# Reshaping a minibinder for a DUF4468 protein

The target was a DUF4468 domain-containing protein from Prevotellaceae.

Target sequence: MKHFVWSMLLISIPMTGFAQNTWEQTETKKETVEKVVVVKPNPNQKYLKGAVPVVDGKVVFSKTFEAPGKSAFDIYNIIGKFFQDVTREPNQLNSKIVKADTTDYELGASYEEWLVFQSNAISLDRTRFYYVLKAVCQNGKVTVEMSHIKYFYEEERKPQRYKAEEWITDEEAVNKKNTKLLPITGKFRRKTIDRKDYLFNKIEDLLR

Starting binder: ELTNEGLTKPERTARLLAQVEEIFDLRFEAYELISEIKKLGAENAPEKVARLEEVRAEIPALWDEVFRLNVN

Modelled complex:
């Protein structure tokens, strides 16, 4: 009995995933990107103080997207499909739709995914990354929130649990002078903001 | 037994997401137990093995509760 339980537990834990964030371009593709980029004074600027909003003590990324000419029903179906498609991305683990309300056109999805900090031939630095997406769809607009953000890190060495509210806030991840990210928490803040930007940019593109 | 009686729509959603977050915490406990059992060996950690079995049963039960409340 104990032997079978052990085997089932090992099989039931998702260990699949890519060593790279599939939504993120790598440096090896920079020659195929020909854009005139205004030189930024500080490459960390987008991650500095204010980039991680705190509302009533909770980290919540929120954006309202305008979609003129689309009904709440049209937007609900577009966003619902996107939330479902995200659950099927390569680095997704135990992710699912948790709310699909056609009365008020509200959607919710729970995500567990690999968030990769660094990957090379000899090392893989990544965390299990948890968040919820919620959407409230109305005629001509939708408000999307990314919230309930948590991390489970170093599970094969010394497991650590982190909440975004205690790990990636301005106080925990940005230096006093507001010029750079701190060493340990900074990688979590950067990649969390980058993932949020990707998700919100995809939503904006889908609603055009 | 939880019900949605007397809750506004936003309150129902907030409770739903709070229950999803509780499931995250149980997953963390499961992964921590697996890590400890690997280090100790299952025969040396029978209480951790028993707790892991409980957590594995609790997670689907909490999902059932989440979906039951979402329908009501």
């Amino acid at each position: 009995m104990k032997h079978f339980v052990w085997s089932m537990l090992l099989i039931s834990i998702p260990m699949t995933g890519f060593a790279q964030n599939t939504w993120e371009q790598t440096e090896t593709k920079k020659e195929t990107v020909e854009k005139v980029v205004v030189v930024k004074p500080n490459p960390n600027q987008k991650y500095l103080k204010g980039a991680v909003p705190v509302v009533d003590g909770k980290v919540v990324f929120s954006k309202t997207f305008e979609a003129p000419g689309k009904s709440a029903f049209d937007i609900y179906n577009i966003i619902g499909k996107f939330f479902q498609d995200v659950t099927r991305e390569p680095n997704q683990l135990n992710s699912k739709i948790v709310k699909a309300d056609t009365t008020d056109y509200e959607l919710g999805a729970s995500y567990e995914e690999w968030l990769v900090f660094q990957s090379n031939a000899i090392s893989l630095d990544r965390t299990r990354f948890y968040y919820v997406l919620k959407a409230v769809c109305q005629n001509g607009k939708v408000t999307v929130e990314m919230s309930h953000i948590k991390y489970f890190y170093e599970e094969e060495r010394k497991p650590q649990r982190y909440k975004a509210e205690e790990w990636i806030t301005d106080e925990e991840a940005v230096n006093k002078k507001n010029t750079k990210l701190l060493p340990i928490t900074g990688k979590f803040r950067r990649k969390t903001i980058d993932r949020k930007d990707y998700l919100f940019n995809k939503i904006e593109d889908l609603l055009r | 037994e939880l019900t949605n009686e007397g809750l506004t729509k936003p309150e129902r959603t907030a409770r739903l997401l709070a229950q999803v977050e509780e499931i995250f915490d149980l997953r963390f406990e499961a992964y921590e137990l697996i890590s400890e059992i690997k280090k100790l060996g299952a025969e040396n950690a029978p209480e951790k093995v028993a707790r892991l079995e409980e957590v594995r049963a609790e997670i689907p039960a909490l999902w059932d509760e989440v979906f039951r409340l979402n329908v009501n």

All structures and binding effects described here were predicted by computation rather than measured.

## Along the first helix and beyond

The first step put isoleucine in place of the binder's Lys9 and histidine in place of Leu16. Lys9 had formed salt bridges with the target's Asp101 and Asp104, while Leu16 lay against target Lys99. Computed binding fell sharply, so the starting design remained the template for further replacements. The variant could not be placed reliably on the target, leaving the cause unclear.

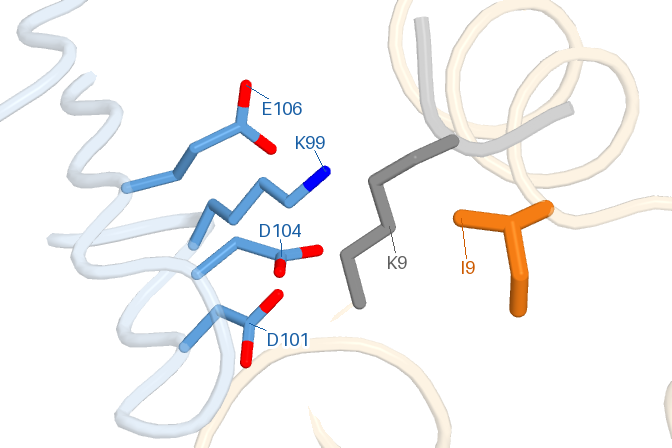
Isoleucine (orange) in place of binder Lys9 (gray), with target Lys99, Asp101, Asp104 and Glu106 in blue. Only one of the repeated predictions is pictured each time, with dashes for its possible hydrogen bonds; the text counts only contacts that most of the models share.

Next came valine in place of Tyr31, which hydrogen-bonded to target Glu112 and Arg128, and arginine in place of Lys38, which had no lasting contact. The pair underperformed badly in silico. Arg38 gained a salt bridge to target Glu156, but Val31 could not reproduce the tyrosine's hydrogen bonds, probably the greater loss.

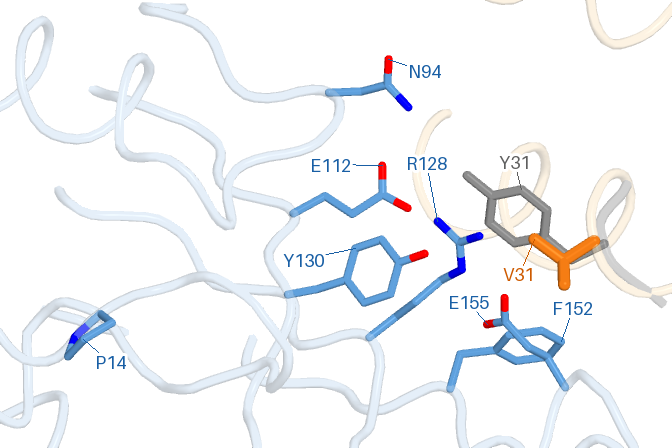
Valine in place of binder Tyr31, near target Glu112, Arg128, Phe152 and Glu155.

On the second helix, isoleucine was tried in place of Leu52, a residue without a regular target partner. This was predicted to impair binding. Isoleucine found no partner either, and the contacts did not explain the decline.

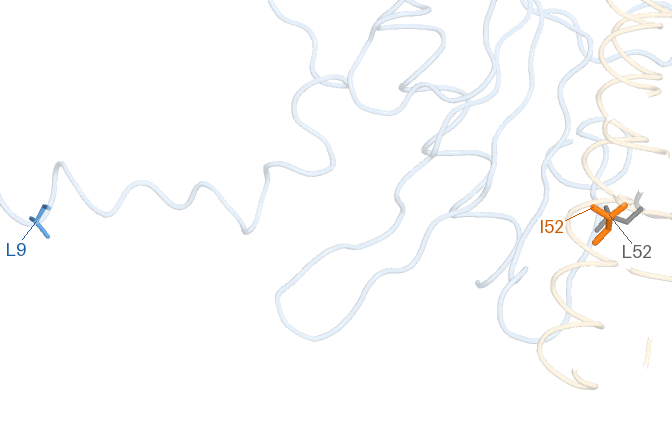
Isoleucine in place of binder Leu52, with target Leu9.

A broader step introduced lysine in place of Glu21, valine in place of Phe24, isoleucine in place of Phe28 and phenylalanine in place of Tyr31. The original residues covered target strands bearing Arg128, Tyr130, Lys150 and Phe152. The variant was expected to be a much weaker binder, and no dependable bound arrangement emerged. Smaller hydrophobic groups, a missing hydroxyl and a positive charge facing target Lys150 could all have contributed.

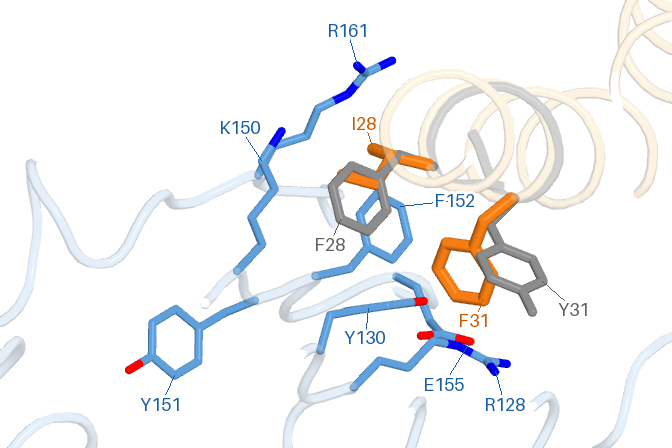
Phenylalanine in place of binder Tyr31 and isoleucine in place of Phe28, overlaid on the earlier pose near target Arg128, Tyr130, Lys150 and Phe152.

## The ends and middle of the first helix

Tryptophan in place of Lys9 was paired with tyrosine in place of Thr13. The lysine had engaged target Asp101 and Asp104, and the threonine had hydrogen-bonded to target Glu106. This design outperformed the start in silico and became the template. Trp9 rested against target Glu106 and Tyr13 against target Lys134, suggesting that added aromatic surface offset the lost polar contacts.

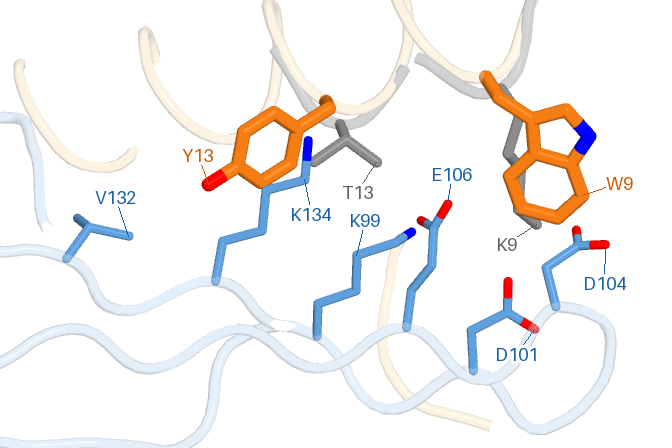
Tryptophan in place of binder Lys9 and tyrosine in place of Thr13, near target Asp104, Glu106 and Lys134.

The following step put histidine in place of Phe28 and serine in place of Asn72. Phe28 had nestled among target Tyr130, Lys150, Phe152 and Arg161, while Asn72 shared a backbone hydrogen bond with target Ala100. The replacements were predicted to diminish binding greatly. The binder shifted, leaving His28 against target Lys158 and Pro159 and Ser72 just grazing target Lys96. The smaller, more polar histidine may have been a poor match for the aromatic patch.

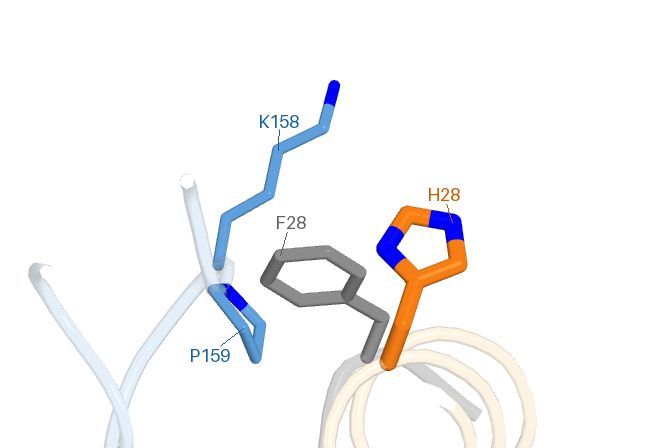
Histidine in place of binder Phe28, near target Lys158 and Pro159, with the old binder overlaid on the new pose.

Lysine then returned in place of Trp9, which had leaned on target Glu106. Computed binding went up, making this the template. Lys9 restored a salt bridge to target Asp104, so a positive charge apparently suited that acidic loop better than a bulky ring. Tyr13 was now the only difference from the start, identifying it as the useful half of the earlier pair.

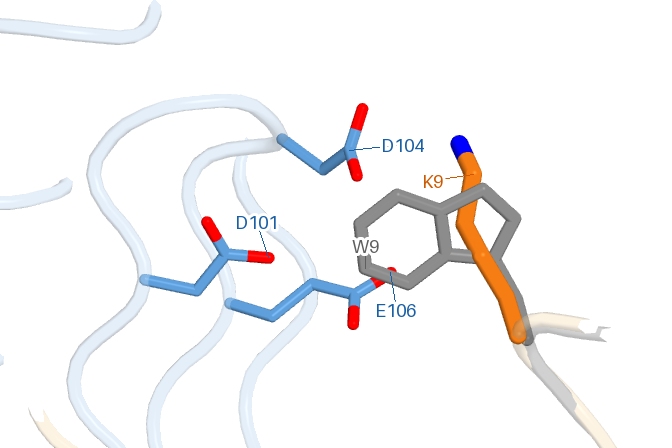
Lysine in place of binder Trp9, near target Asp101, Asp104 and Glu106.

Toward the helix's other end, phenylalanine went in place of Ser35, which only brushed target Glu155 and Pro159. Predicted binding was essentially unchanged, and the template kept serine. The ring reached target Glu156, Arg157 and Pro159, but binder Lys39 lost its hydrogen bond to the Arg157 backbone, perhaps cancelling the gain.

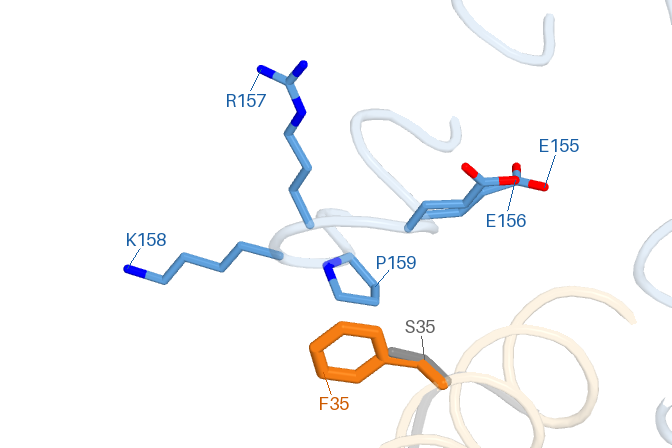
Phenylalanine in place of binder Ser35, beside target Glu155 through Pro159, with the old binder overlaid on the new pose.

Another step combined serine in place of Glu21, valine in place of Asp25, tyrosine in place of Arg27 and glutamate in place of Tyr31. Glu21 and Arg27 had formed salt bridges with target Lys150 and Glu112, respectively. Asp25 had skimmed target Arg161, and Tyr31 had bonded to target Glu112 and Arg128. Computed binding dropped steeply. Both salt bridges disappeared, and although Glu31 paired with Arg128, it may have brought an unwelcome negative charge toward Glu112.

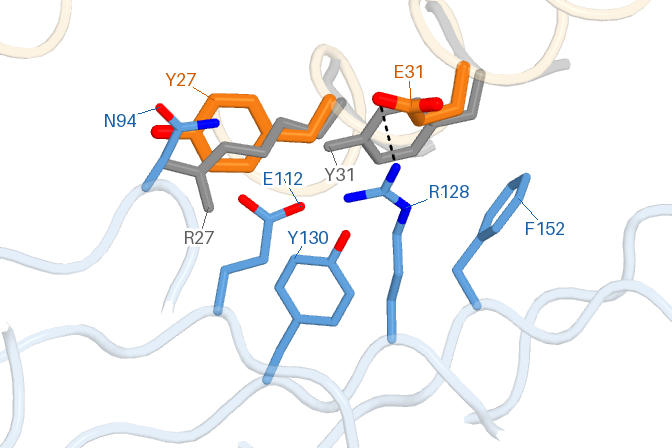
Glutamate in place of binder Tyr31 and tyrosine in place of Arg27, near target Asn94, Glu112 and Arg128.

Phenylalanine in place of Tyr13 removed the hydroxyl from the ring touching target Lys134. The variant performed about as well in silico, and tyrosine stayed. Phe13 contacted target Lys99, Glu106 and Lys134, suggesting that the ring mattered more than its hydroxyl.

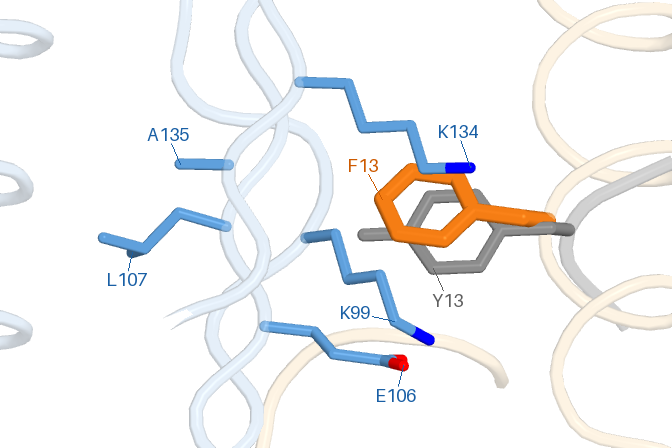
Phenylalanine in place of binder Tyr13, near target Lys99, Glu106 and Lys134.

## Across the target's strands

Serine in place of Glu21 reappeared, now with glutamine in place of Tyr31, glutamate in place of Trp63 and methionine in place of Asn72. On the target, Glu21 had contacted His148 and Lys150, Tyr31 had bonded to Glu112 and Arg128, Trp63 had covered Lys96 and Val98, and Asn72 had held Ala100. Computed binding stayed about level, and the template was retained.

Ser21 and Met72 made little or no contact, but Gln31 preserved a hydrogen bond to target Arg128. Binder Glu63 and Asp25 formed salt bridges with target Lys96 and Lys150, respectively, which may have compensated for the losses.

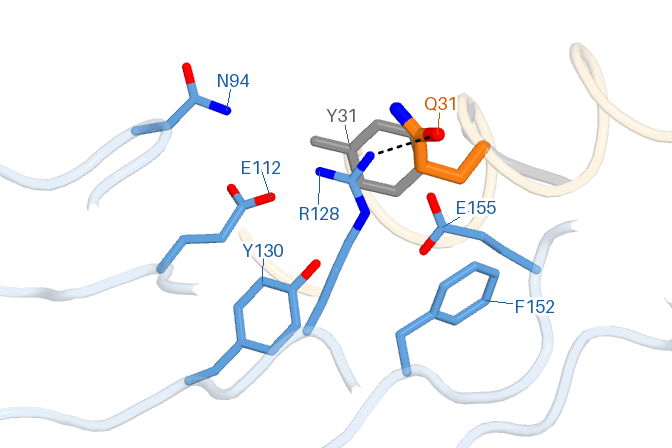
Glutamine in place of binder Tyr31, near target Glu112, Arg128 and Phe152.

Tryptophan in place of Leu16 came with lysine in place of Arg27. The leucine had touched target Val98 and Lys99, and the arginine had paired with target Glu112. The predictions showed little difference, so the pair was not adopted. Lys27 maintained the salt bridge, and Trp16 spread to target Gly108, Val132 and Lys134. Binder Val66 lost touch with target Val98, possibly offsetting that wider coverage.

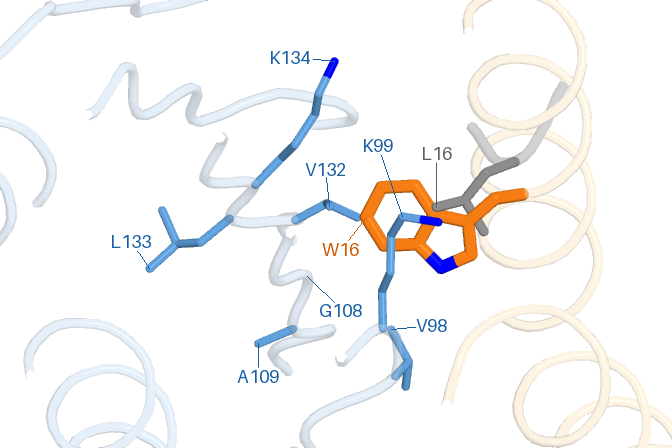
Tryptophan in place of binder Leu16, near target Val98, Lys99, Val132 and Lys134.

Proline was then tried in place of Arg27, the partner of target Asn94 and Glu112. This replacement was predicted to impair binding severely. Pro27 made no sustained contact, and neighbouring Phe24 and Phe28 lost their hold on target Lys150 and Tyr130, respectively. Proline lacks the backbone hydrogen that helices use for bonding, so it probably distorted this stretch as well as removing the charge.

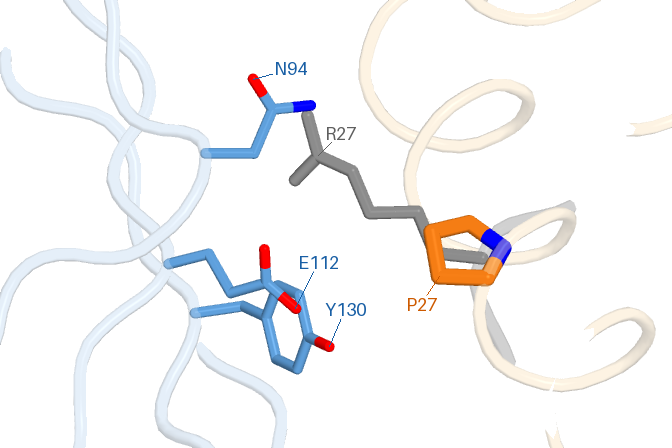
Proline in place of binder Arg27, near target Asn94, Glu112 and Tyr130.

The next combination was tryptophan in place of Phe24, lysine in place of Arg27, phenylalanine in place of Ser35 and isoleucine in place of Phe67. Phe24 had sat against target Tyr130 and Lys150, and Arg27 against target Asn94 and Glu112. Ser35 had only glanced off target Glu155 and Pro159, as had Phe67 off target Ile97. The result was expected to be a stronger binder, and all four replacements entered the template.

Trp24 hydrogen-bonded to target Ser110 and contacted target Tyr130, Tyr131, Val132, His148 and Lys150. Lys27 kept the salt bridge, Phe35 met the target loop around Arg157, and Ile67 remained peripheral. Since Lys27 and Phe35 had appeared in neutral steps, tryptophan's larger, hydrogen-bonding ring was a plausible source of the gain, though it was never tested alone.

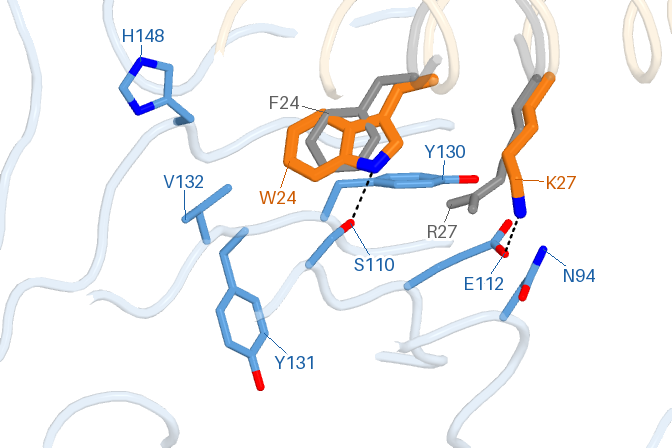
Tryptophan in place of binder Phe24 and lysine in place of Arg27, near target Asn94, Ser110, Glu112, Tyr130 and Val132.

## Around the binder's tail

Valine in place of Leu16, aspartate in place of Glu21 and arginine in place of Lys27 accompanied leucine in place of Asn72. The outgoing residues had contacted target Lys99, His148, Glu112 and Ala100, respectively, among others. This set underperformed the template in silico. Those contacts disappeared, although Asp21 still paired with target Lys150 and Leu72 touched target Asp101. Arginine had worked at position 27 before, and the other positions had tolerated changes, so several small losses may have added up.

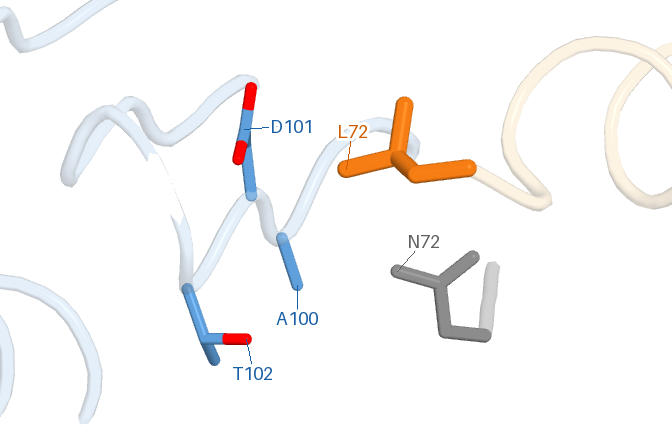
Leucine in place of binder Asn72, near target Ala100, Asp101 and Thr102, with the old binder overlaid on the new pose.

Isoleucine went in place of Val71, which lay along target Ile97, Val98 and Lys99. Computed binding hardly moved, and valine stayed. The longer side chain also reached target Ala100, apparently adding too little to matter.

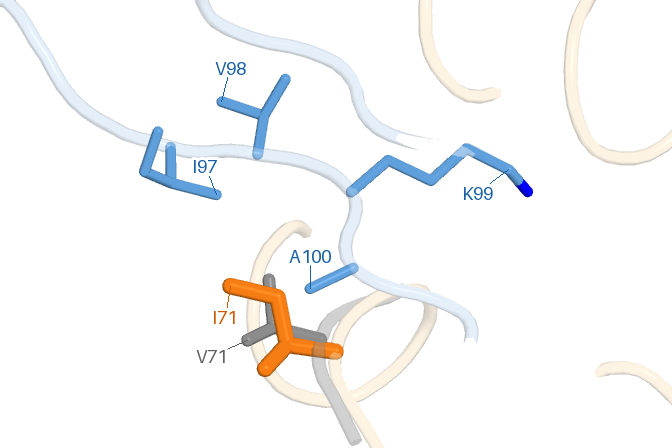
Isoleucine in place of binder Val71, beside target Ile97 through Ala100.

## The whole interface

The best design carried Tyr13, Trp24, Lys27, Phe35 and Ile67 as its replacements. It far outperformed the start in silico, with a confidently modelled interface.

Final binder: ELTNEGLTKPERYARLLAQVEEIWDLKFEAYELIFEIKKLGAENAPEKVARLEEVRAEIPALWDEVIRLNVN

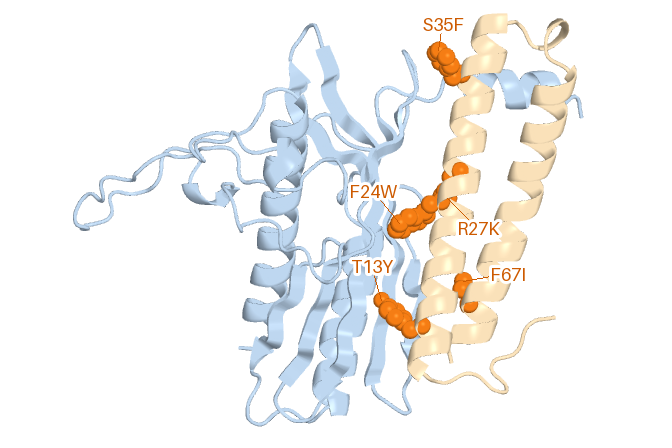
The final complex, with the target in pale blue, the binder in pale orange and side chains that differ from the start as orange spheres.

The predictions favored an unbroken first helix presenting aromatic side chains to the target's strands: tyrosine or phenylalanine at binder position 13, tryptophan at 24 and phenylalanine at 28. Position 31 appeared to suit an uncharged hydrogen-bonding partner for target Arg128, such as tyrosine or glutamine. Around this core, they favored complementary charges, with binder Lys9 facing target Asp104, lysine or arginine at 27 facing target Glu112, and an acidic residue near target Lys150. The second helix and tail added contacts along target Lys96 through Ala100 and allowed more variation.

The clearest thing to avoid was proline in the middle of the first helix. Combinations that shrank the central aromatic residues usually lowered predicted binding sharply, while extra bulk at binder positions 16, 35 or 71 brought no clear benefit of its own.